# Designing an antibody Fv against glycine cleavage system H protein

The target is glycine cleavage system H protein from Acinetobacter baumannii.

Target sequence: MNHPSELKYARTHEWVKIEGDLVITGITDHAQDELGDLVYVETPEVGSQVTAGEQAGVVESVKTASDIHAPVSGTVVEVNTDLEDDPDFVNEDPYGKGWIYKIKPDNIADVEKLLTNAEYEAGL

Starting heavy (HC) and light (LC) variable domains, each numbered sequentially: VH: EVTLKESGPALVKPTQTLTLTCTFSGFGVDISKVNAGWIRQPPGKALEWLANIYSLNGKRYNPSLKNRLTISKDTSKNQVVLTMTNMDPVDTATYYCARVDNLYFDVWGQGTMVTVSS VL: DIQMTQSPSSLSASVGDRVTITCLASEDIRDGLAWYQQKPGKAPKLLIYAADDLQSGVPSRFSGSGSGTDYTLTISSLQPEDFATYYCQQAGYFPWTFGGGTKVEIK

Modelled complex:
Amino acid sequence: MNHPSELKYARTHEWVKIEGDLVITGITDHAQDELGDLVYVETPEVGSQVTAGEQAGVVESVKTASDIHAPVSGTVVEVNTDLEDDPDFVNEDPYGKGWIYKIKPDNIADVEKLLTNAEYEAGL
Amino acid sequence: EVTLKESGPALVKPTQTLTLTCTFSGFGVDISKVNAGWIRQPPGKALEWLANIYSLNGKRYNPSLKNRLTISKDTSKNQVVLTMTNMDPVDTATYYCARVDNLYFDVWGQGTMVTVSS
Amino acid sequence: DIQMTQSPSSLSASVGDRVTITCLASEDIRDGLAWYQQKPGKAPKLLIYAADDLQSGVPSRFSGSGSGTDYTLTISSLQPEDFATYYCQQAGYFPWTFGGGTKVEIK
């Protein structure tokens, strides 16, 4: 399992990368491994509001579906449209090509409240 | 327990637009949280998937028909709506709505017959 | 699009017989396969999902097996109420597609 130390994590298995004043988020290597190969990724709509800890999307494999929760509150500014035809990018490269959406956070300092990789791994 | 019922039956002329509604009934039903789809079956033939709509309003269409199909939700009426343009006699079929659980259709409506003829 | 080849197209069997129906996918569908039962004039009913998981309320005489491209529905002891047409559906990739059906007739 690979959980980079430069990222922040939610207990619900989302990762966060800061890019300028934006948050990029997806699901962790642990989460994609537990789910298996994905068939469908439902992203939030661009322009919508998301609330920390509440559902913002869904990932579905052949065996199960799992909610994606927003790691921080804010406005959705971009979604990864490549996942429409290639949801397997989430399995293959969860922290790169498998990014799911970007948030303009209400308060960027909320990222500091998220888990380090060590804290995230300790709760697995 | 959830039950689904399609509007209908319908007789339409070629080139007309078909609109079907699927009404969800049952204790605690909230269509905004439901995944649903439409499937059709021409008389004596196999099933053909048409479209899905998901809890966050994501939509997937059969690409052979996607320029003709629109799927939506009317949450005030607990309905999923399918619109299909430019109907042709080959589109004559029984149309089913169904709940999608994960990737599978776990609850189906009774179906509604749509006949396309002049 | 993934094509599902279902065989046989029809069969006749006696009550108590073991019945086997197969679906062949044109590509690996990663166990994303469902089986449906349809009686004349009725909507399909989900029997098996994810290749081998039995849907709630479905009798245990129904089972699914297979992986990759080859999948099987088995009815271990055919009952009079099992007279129906059976369809497989692949859900490994969009668009979702169905097999052509297998009509099971009771002798």

All structures and outcomes here are computed predictions, and none has been confirmed by experiment.

## The heavy-chain CDR2 loop

Round 1 tests HC R60W, which, per the model, probably lowers affinity. The arginine packs against target Y40 and hydrogen-bonds to the backbone of target E84. Tryptophan contacts both residues but loses that backbone bond, and other contacts lapse, including LC F94 against target V39. The site may suit a flexible cation better than a bulky ring.

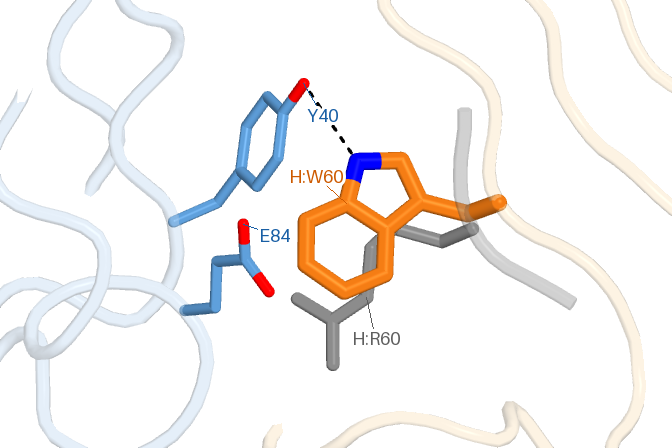
HC R60W beside target Y40 and E84, with the old side chain gray, the new one orange and target residues blue. The close-ups each come from a single predicted structure, whose polar contacts are dashed; some don't hold up in repeat predictions, and the text doesn't count them.

Round 2 compares HC G58K with the running best, still the starting design, and the better predicted binder is the running best. Glycine makes a backbone hydrogen bond to target E42. Lysine only rests against E42, and neighboring HC N57 loses its bond too, suggesting that loop geometry matters more here than complementary charge.

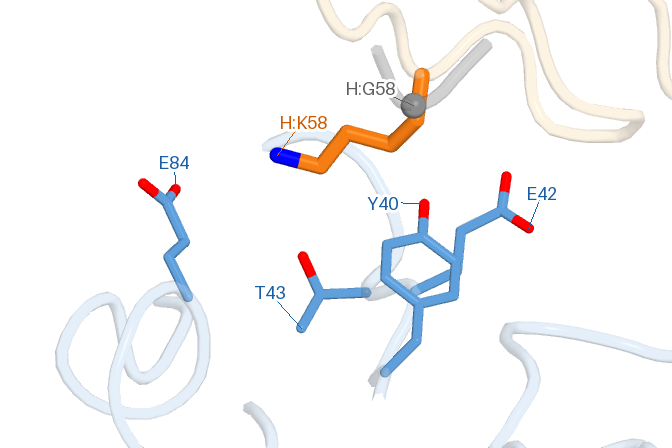
HC G58K with target Y40, E42, T43 and E84.

In round 3, HC S55W makes predicted binding no different. Serine grazes target E42, Q55 and V58, whereas tryptophan packs against the latter two. Losses nearby may cancel this gain: HC L56 leaves target G57, and HC N57 loses its bond to target E42. Serine stays.

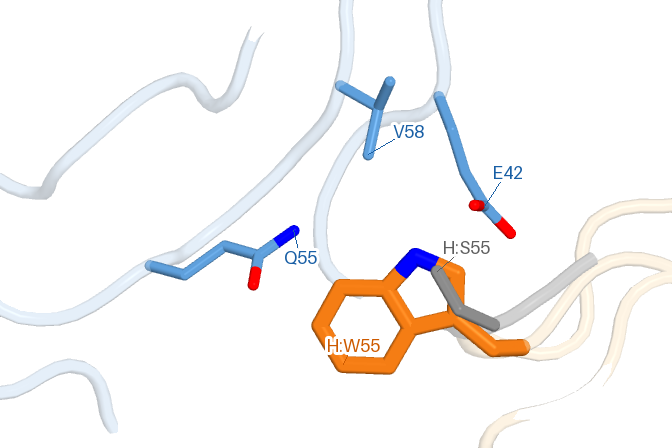
HC S55W with target E42, Q55 and V58.

## Heavy-chain loops and light-chain CDR1

Round 4 combines HC S55W/N57D/N102I with LC R30K, and the variant is expected to bind worse. HC W55 packs as before, and HC D57 keeps the backbone bond to target E42. In CDR3, HC I102 still touches target T64 but lacks asparagine's hydrogen bonds to the S61 and T64 backbone. LC K30 keeps a salt bridge to target D88 while trading D37 for the L38 backbone. The lost polar contacts are plausible causes, but no mutation can be blamed alone, and none is kept.

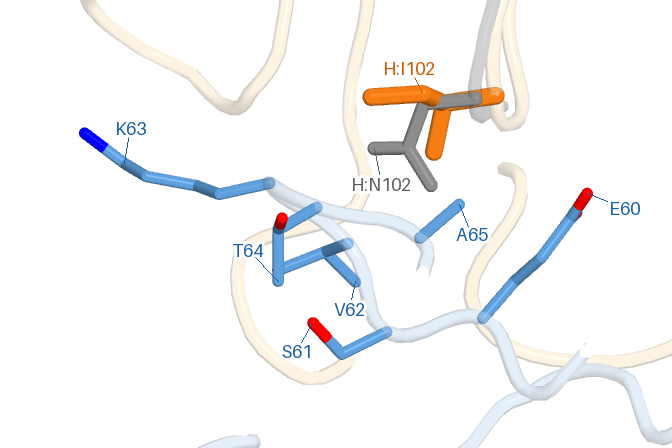
HC N102I with target E60, S61, V62, K63, T64 and A65.

Following LC R30N in round 5, modelled binding is reduced. Arginine lies against target D37 and forms salt bridges with D37 and D88, while asparagine scarcely reaches the target. This acidic patch appears to prefer a long, positive side chain. The starting design remains the running best.

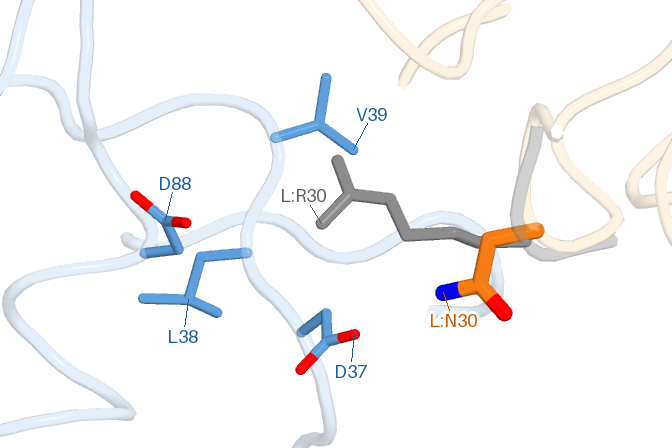
LC R30N with target D37, L38, V39 and D88.

## Around target E60

Round 6 introduces HC D30S/N35R/R60K/V100R, which probably boosts affinity slightly, according to the model. HC N35 hardly contacts the target and HC V100 has no stable contact, but both new arginines form salt bridges with target E60. HC K60 preserves the contacts with target Y40 and E84, and HC position 30 has no steady partner either way. Charge pairing may explain the gain, although no mutation is isolated. All four enter the running best.

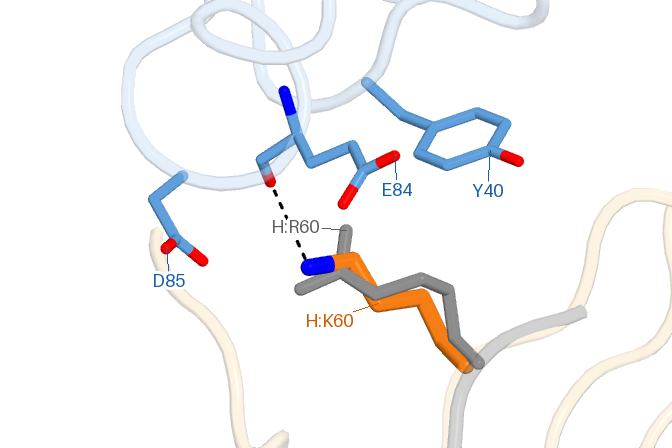
HC R60K with target Y40, E84 and D85.

## The light-chain CDR1 loop

Round 7 sets LC D31K against the running best, and neither is predicted to bind better. Aspartate brushes target V62, and lysine finds no lasting partner. LC R30 loses both salt bridges while HC S55 gains a hydrogen bond to target Q55, so those bridges alone may not explain round 5. The mutation is dropped.

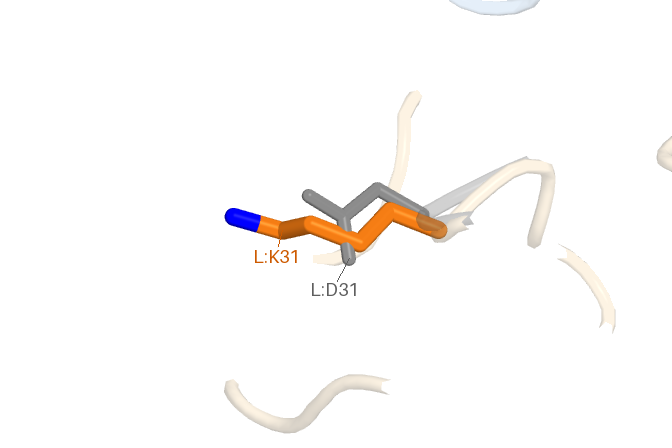
LC D31K, with no target residue near enough to draw.

In round 8, LC R30K leaves computed binding about the same. Lysine retains packing against target D37 and the salt bridge to D88, exchanging the D37 bridge for a hydrogen bond to the L38 backbone. Either long cation seems adequate, and arginine stays.

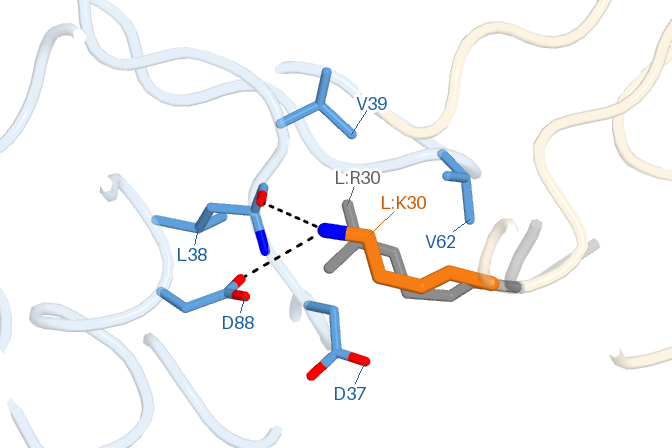
LC R30K with target D37, L38, V39, V62 and D88.

## The target strands bearing Y40 and E60

Round 9 tests HC Y54F, and this variant is expected to bind better. Tyrosine packs against target Y40, E42 and E60, and phenylalanine keeps Y40 and E60. Meanwhile HC L56 gains packing on target V58, and LC R30 bonds to the target L38 backbone. The ring seems sufficient without its hydroxyl, and the benefit may come from these adjustments elsewhere. HC F54 joins the running best.

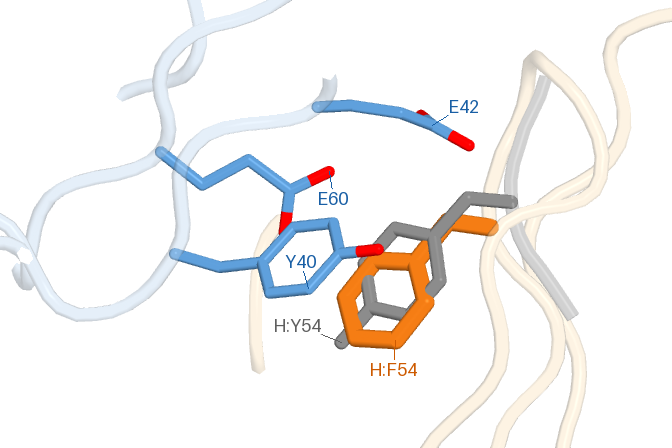
HC Y54F with target Y40, E42 and E60.

Following HC R35H in round 10, predicted binding is reduced. Histidine, shorter and mostly uncharged, loses the salt bridge to target E60. HC F54 also leaves E60, and HC N102 loses contacts with target S61 and T64, so the cost may reflect a wider disturbance. Arginine is retained.

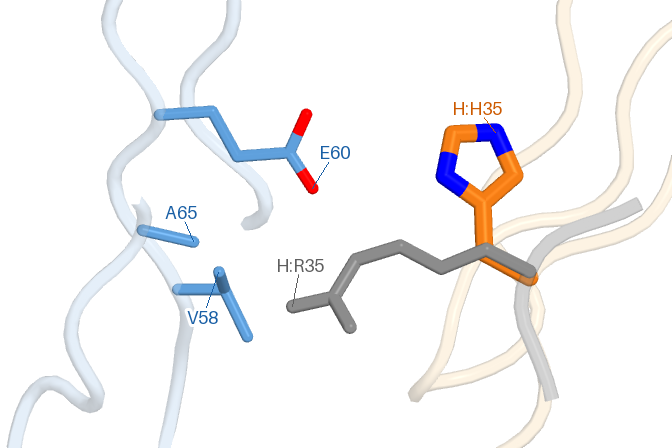
HC R35H with target V58, E60 and A65.

Round 11 joins HC F54Y/S55W/L56G with LC G92E, and the model predicts much lower affinity. HC Y54 packs on target E42 in place of E60. HC W55 spreads across target E42 and Q55 through V58, while HC G56 keeps its backbone bond but gives up leucine's packing. LC E92, like the glycine it replaces, makes only glancing contact. Glycine may loosen the heavy-chain loop, and glutamate may be repelled by target D37 and D88, but these effects cannot be separated. The set is discarded.

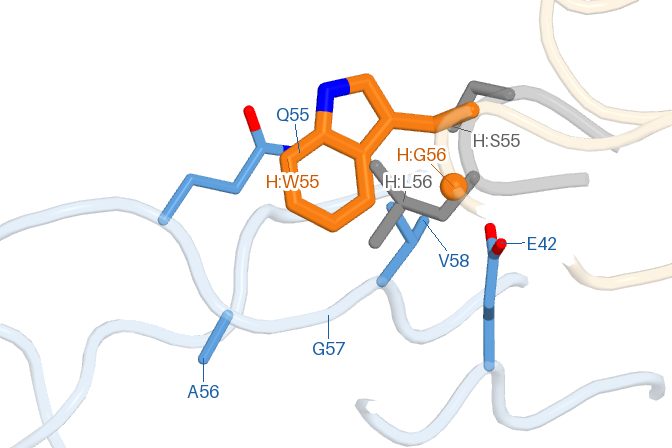
HC S55W/L56G with target E42, Q55, A56, G57 and V58.

## Light-chain CDR3 and the partners of target E60

Round 12 compares LC G92K with the running best, and the variant is the slightly better predicted binder. Glycine only skims target V39. Lysine forms a salt bridge with target D88 and takes over the L38 backbone bond from LC R30. That one bond merely changes hands may explain why the gain is small. The mutation is carried forward.

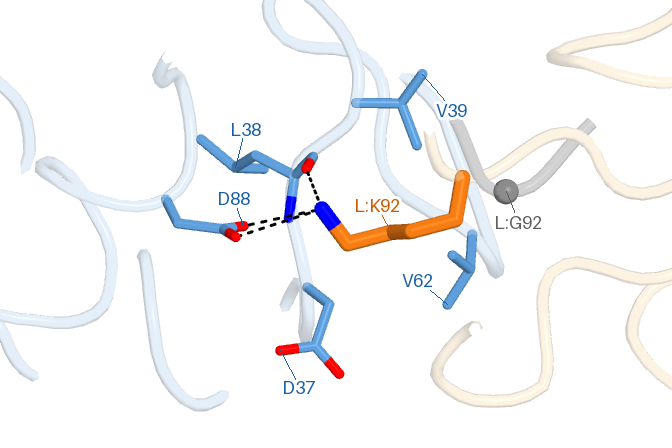
LC G92K with target D37, L38, V39, V62 and D88.

In round 13, HC F54Y makes no clear difference to modelled binding. Both rings pack against target Y40 and E60. HC L103 gains packing, while HC S55 and HC N102 lose contacts. Phenylalanine stays, but its advantage in round 9 appears to depend on context.

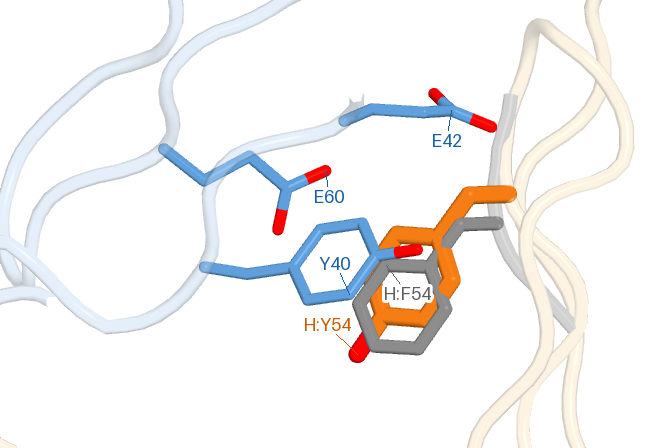
HC F54Y with target Y40, E42 and E60.

Round 14 combines HC R35N/R100L with LC D53N/K92G, and the variant is expected to bind about as well as the running best. Both salt bridges to target E60 disappear, along with the bonds of LC K92 and the faint contact of LC D53 with target K63. New hydrogen bonds link HC N102 to target E60 and the T64 backbone. These may compensate, but the contacts do not fully explain the tie. The running best is unchanged.

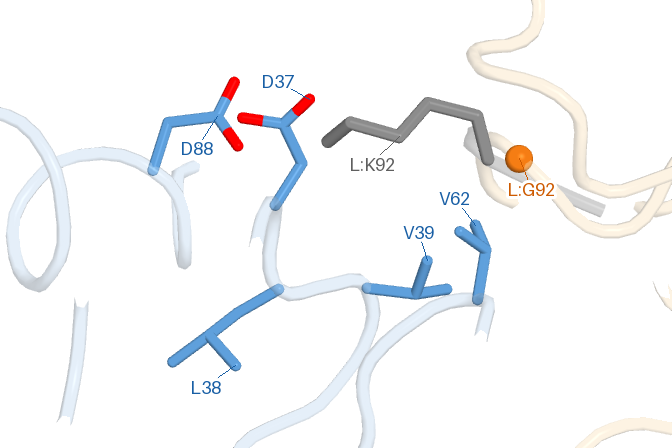
LC K92G with target D37, L38, V39, V62 and D88.

## The whole interface

The overall best design comes from round 12 and carries HC D30S/N35R/Y54F/R60K/V100R with LC G92K. It is predicted to bind far better than the start, with a confidently modelled interface.

Final sequences: VH: EVTLKESGPALVKPTQTLTLTCTFSGFGVSISKVRAGWIRQPPGKALEWLANIFSLNGKKYNPSLKNRLTISKDTSKNQVVLTMTNMDPVDTATYYCARRDNLYFDVWGQGTMVTVSS VL: DIQMTQSPSSLSASVGDRVTITCLASEDIRDGLAWYQQKPGKAPKLLIYAADDLQSGVPSRFSGSGSGTDYTLTISSLQPEDFATYYCQQAKYFPWTFGGGTKVEIK

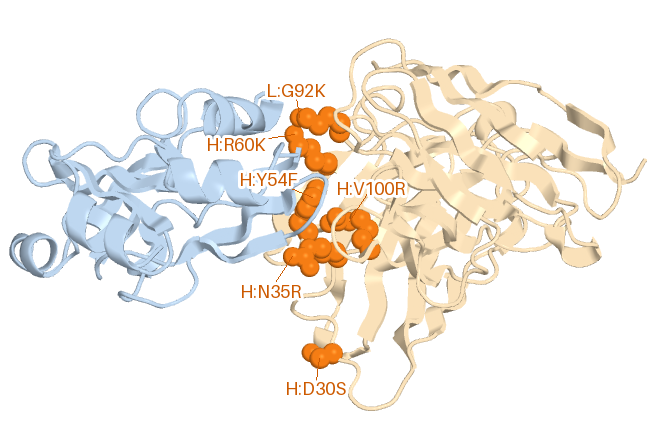
The final complex, with the target pale blue, the binder pale orange and side chains that differ from the start as orange spheres.

The predictions favor a binder that holds target E42 through backbone hydrogen bonds from HC residues 55 to 58, with glycine at HC 58 and leucine supplying packing at HC 56. Target Y40 is best flanked by an aromatic ring at HC 54 and a flexible cation at HC 60. HC N102 and HC Y104 bond to the backbone of target S61 and V62, while hydrophobic HC L103 and LC F94 cover target V39, though none of these four is tested alone.

Long, positive side chains are favored at LC 30 and LC 92, near target D37 and D88, and at HC 35 and HC 100, near target E60. Round 14 suggests, however, that several of these salt bridges are replaceable.

The predictions argue against tryptophan at HC 60, lysine at HC 58, histidine at HC 35 and asparagine at LC 30. HC N102I, HC L56G and LC G92E are suspect only as members of unfavorable combinations. Extra packing, as with tryptophan at HC 55, brings no predicted gain when neighboring contacts give way.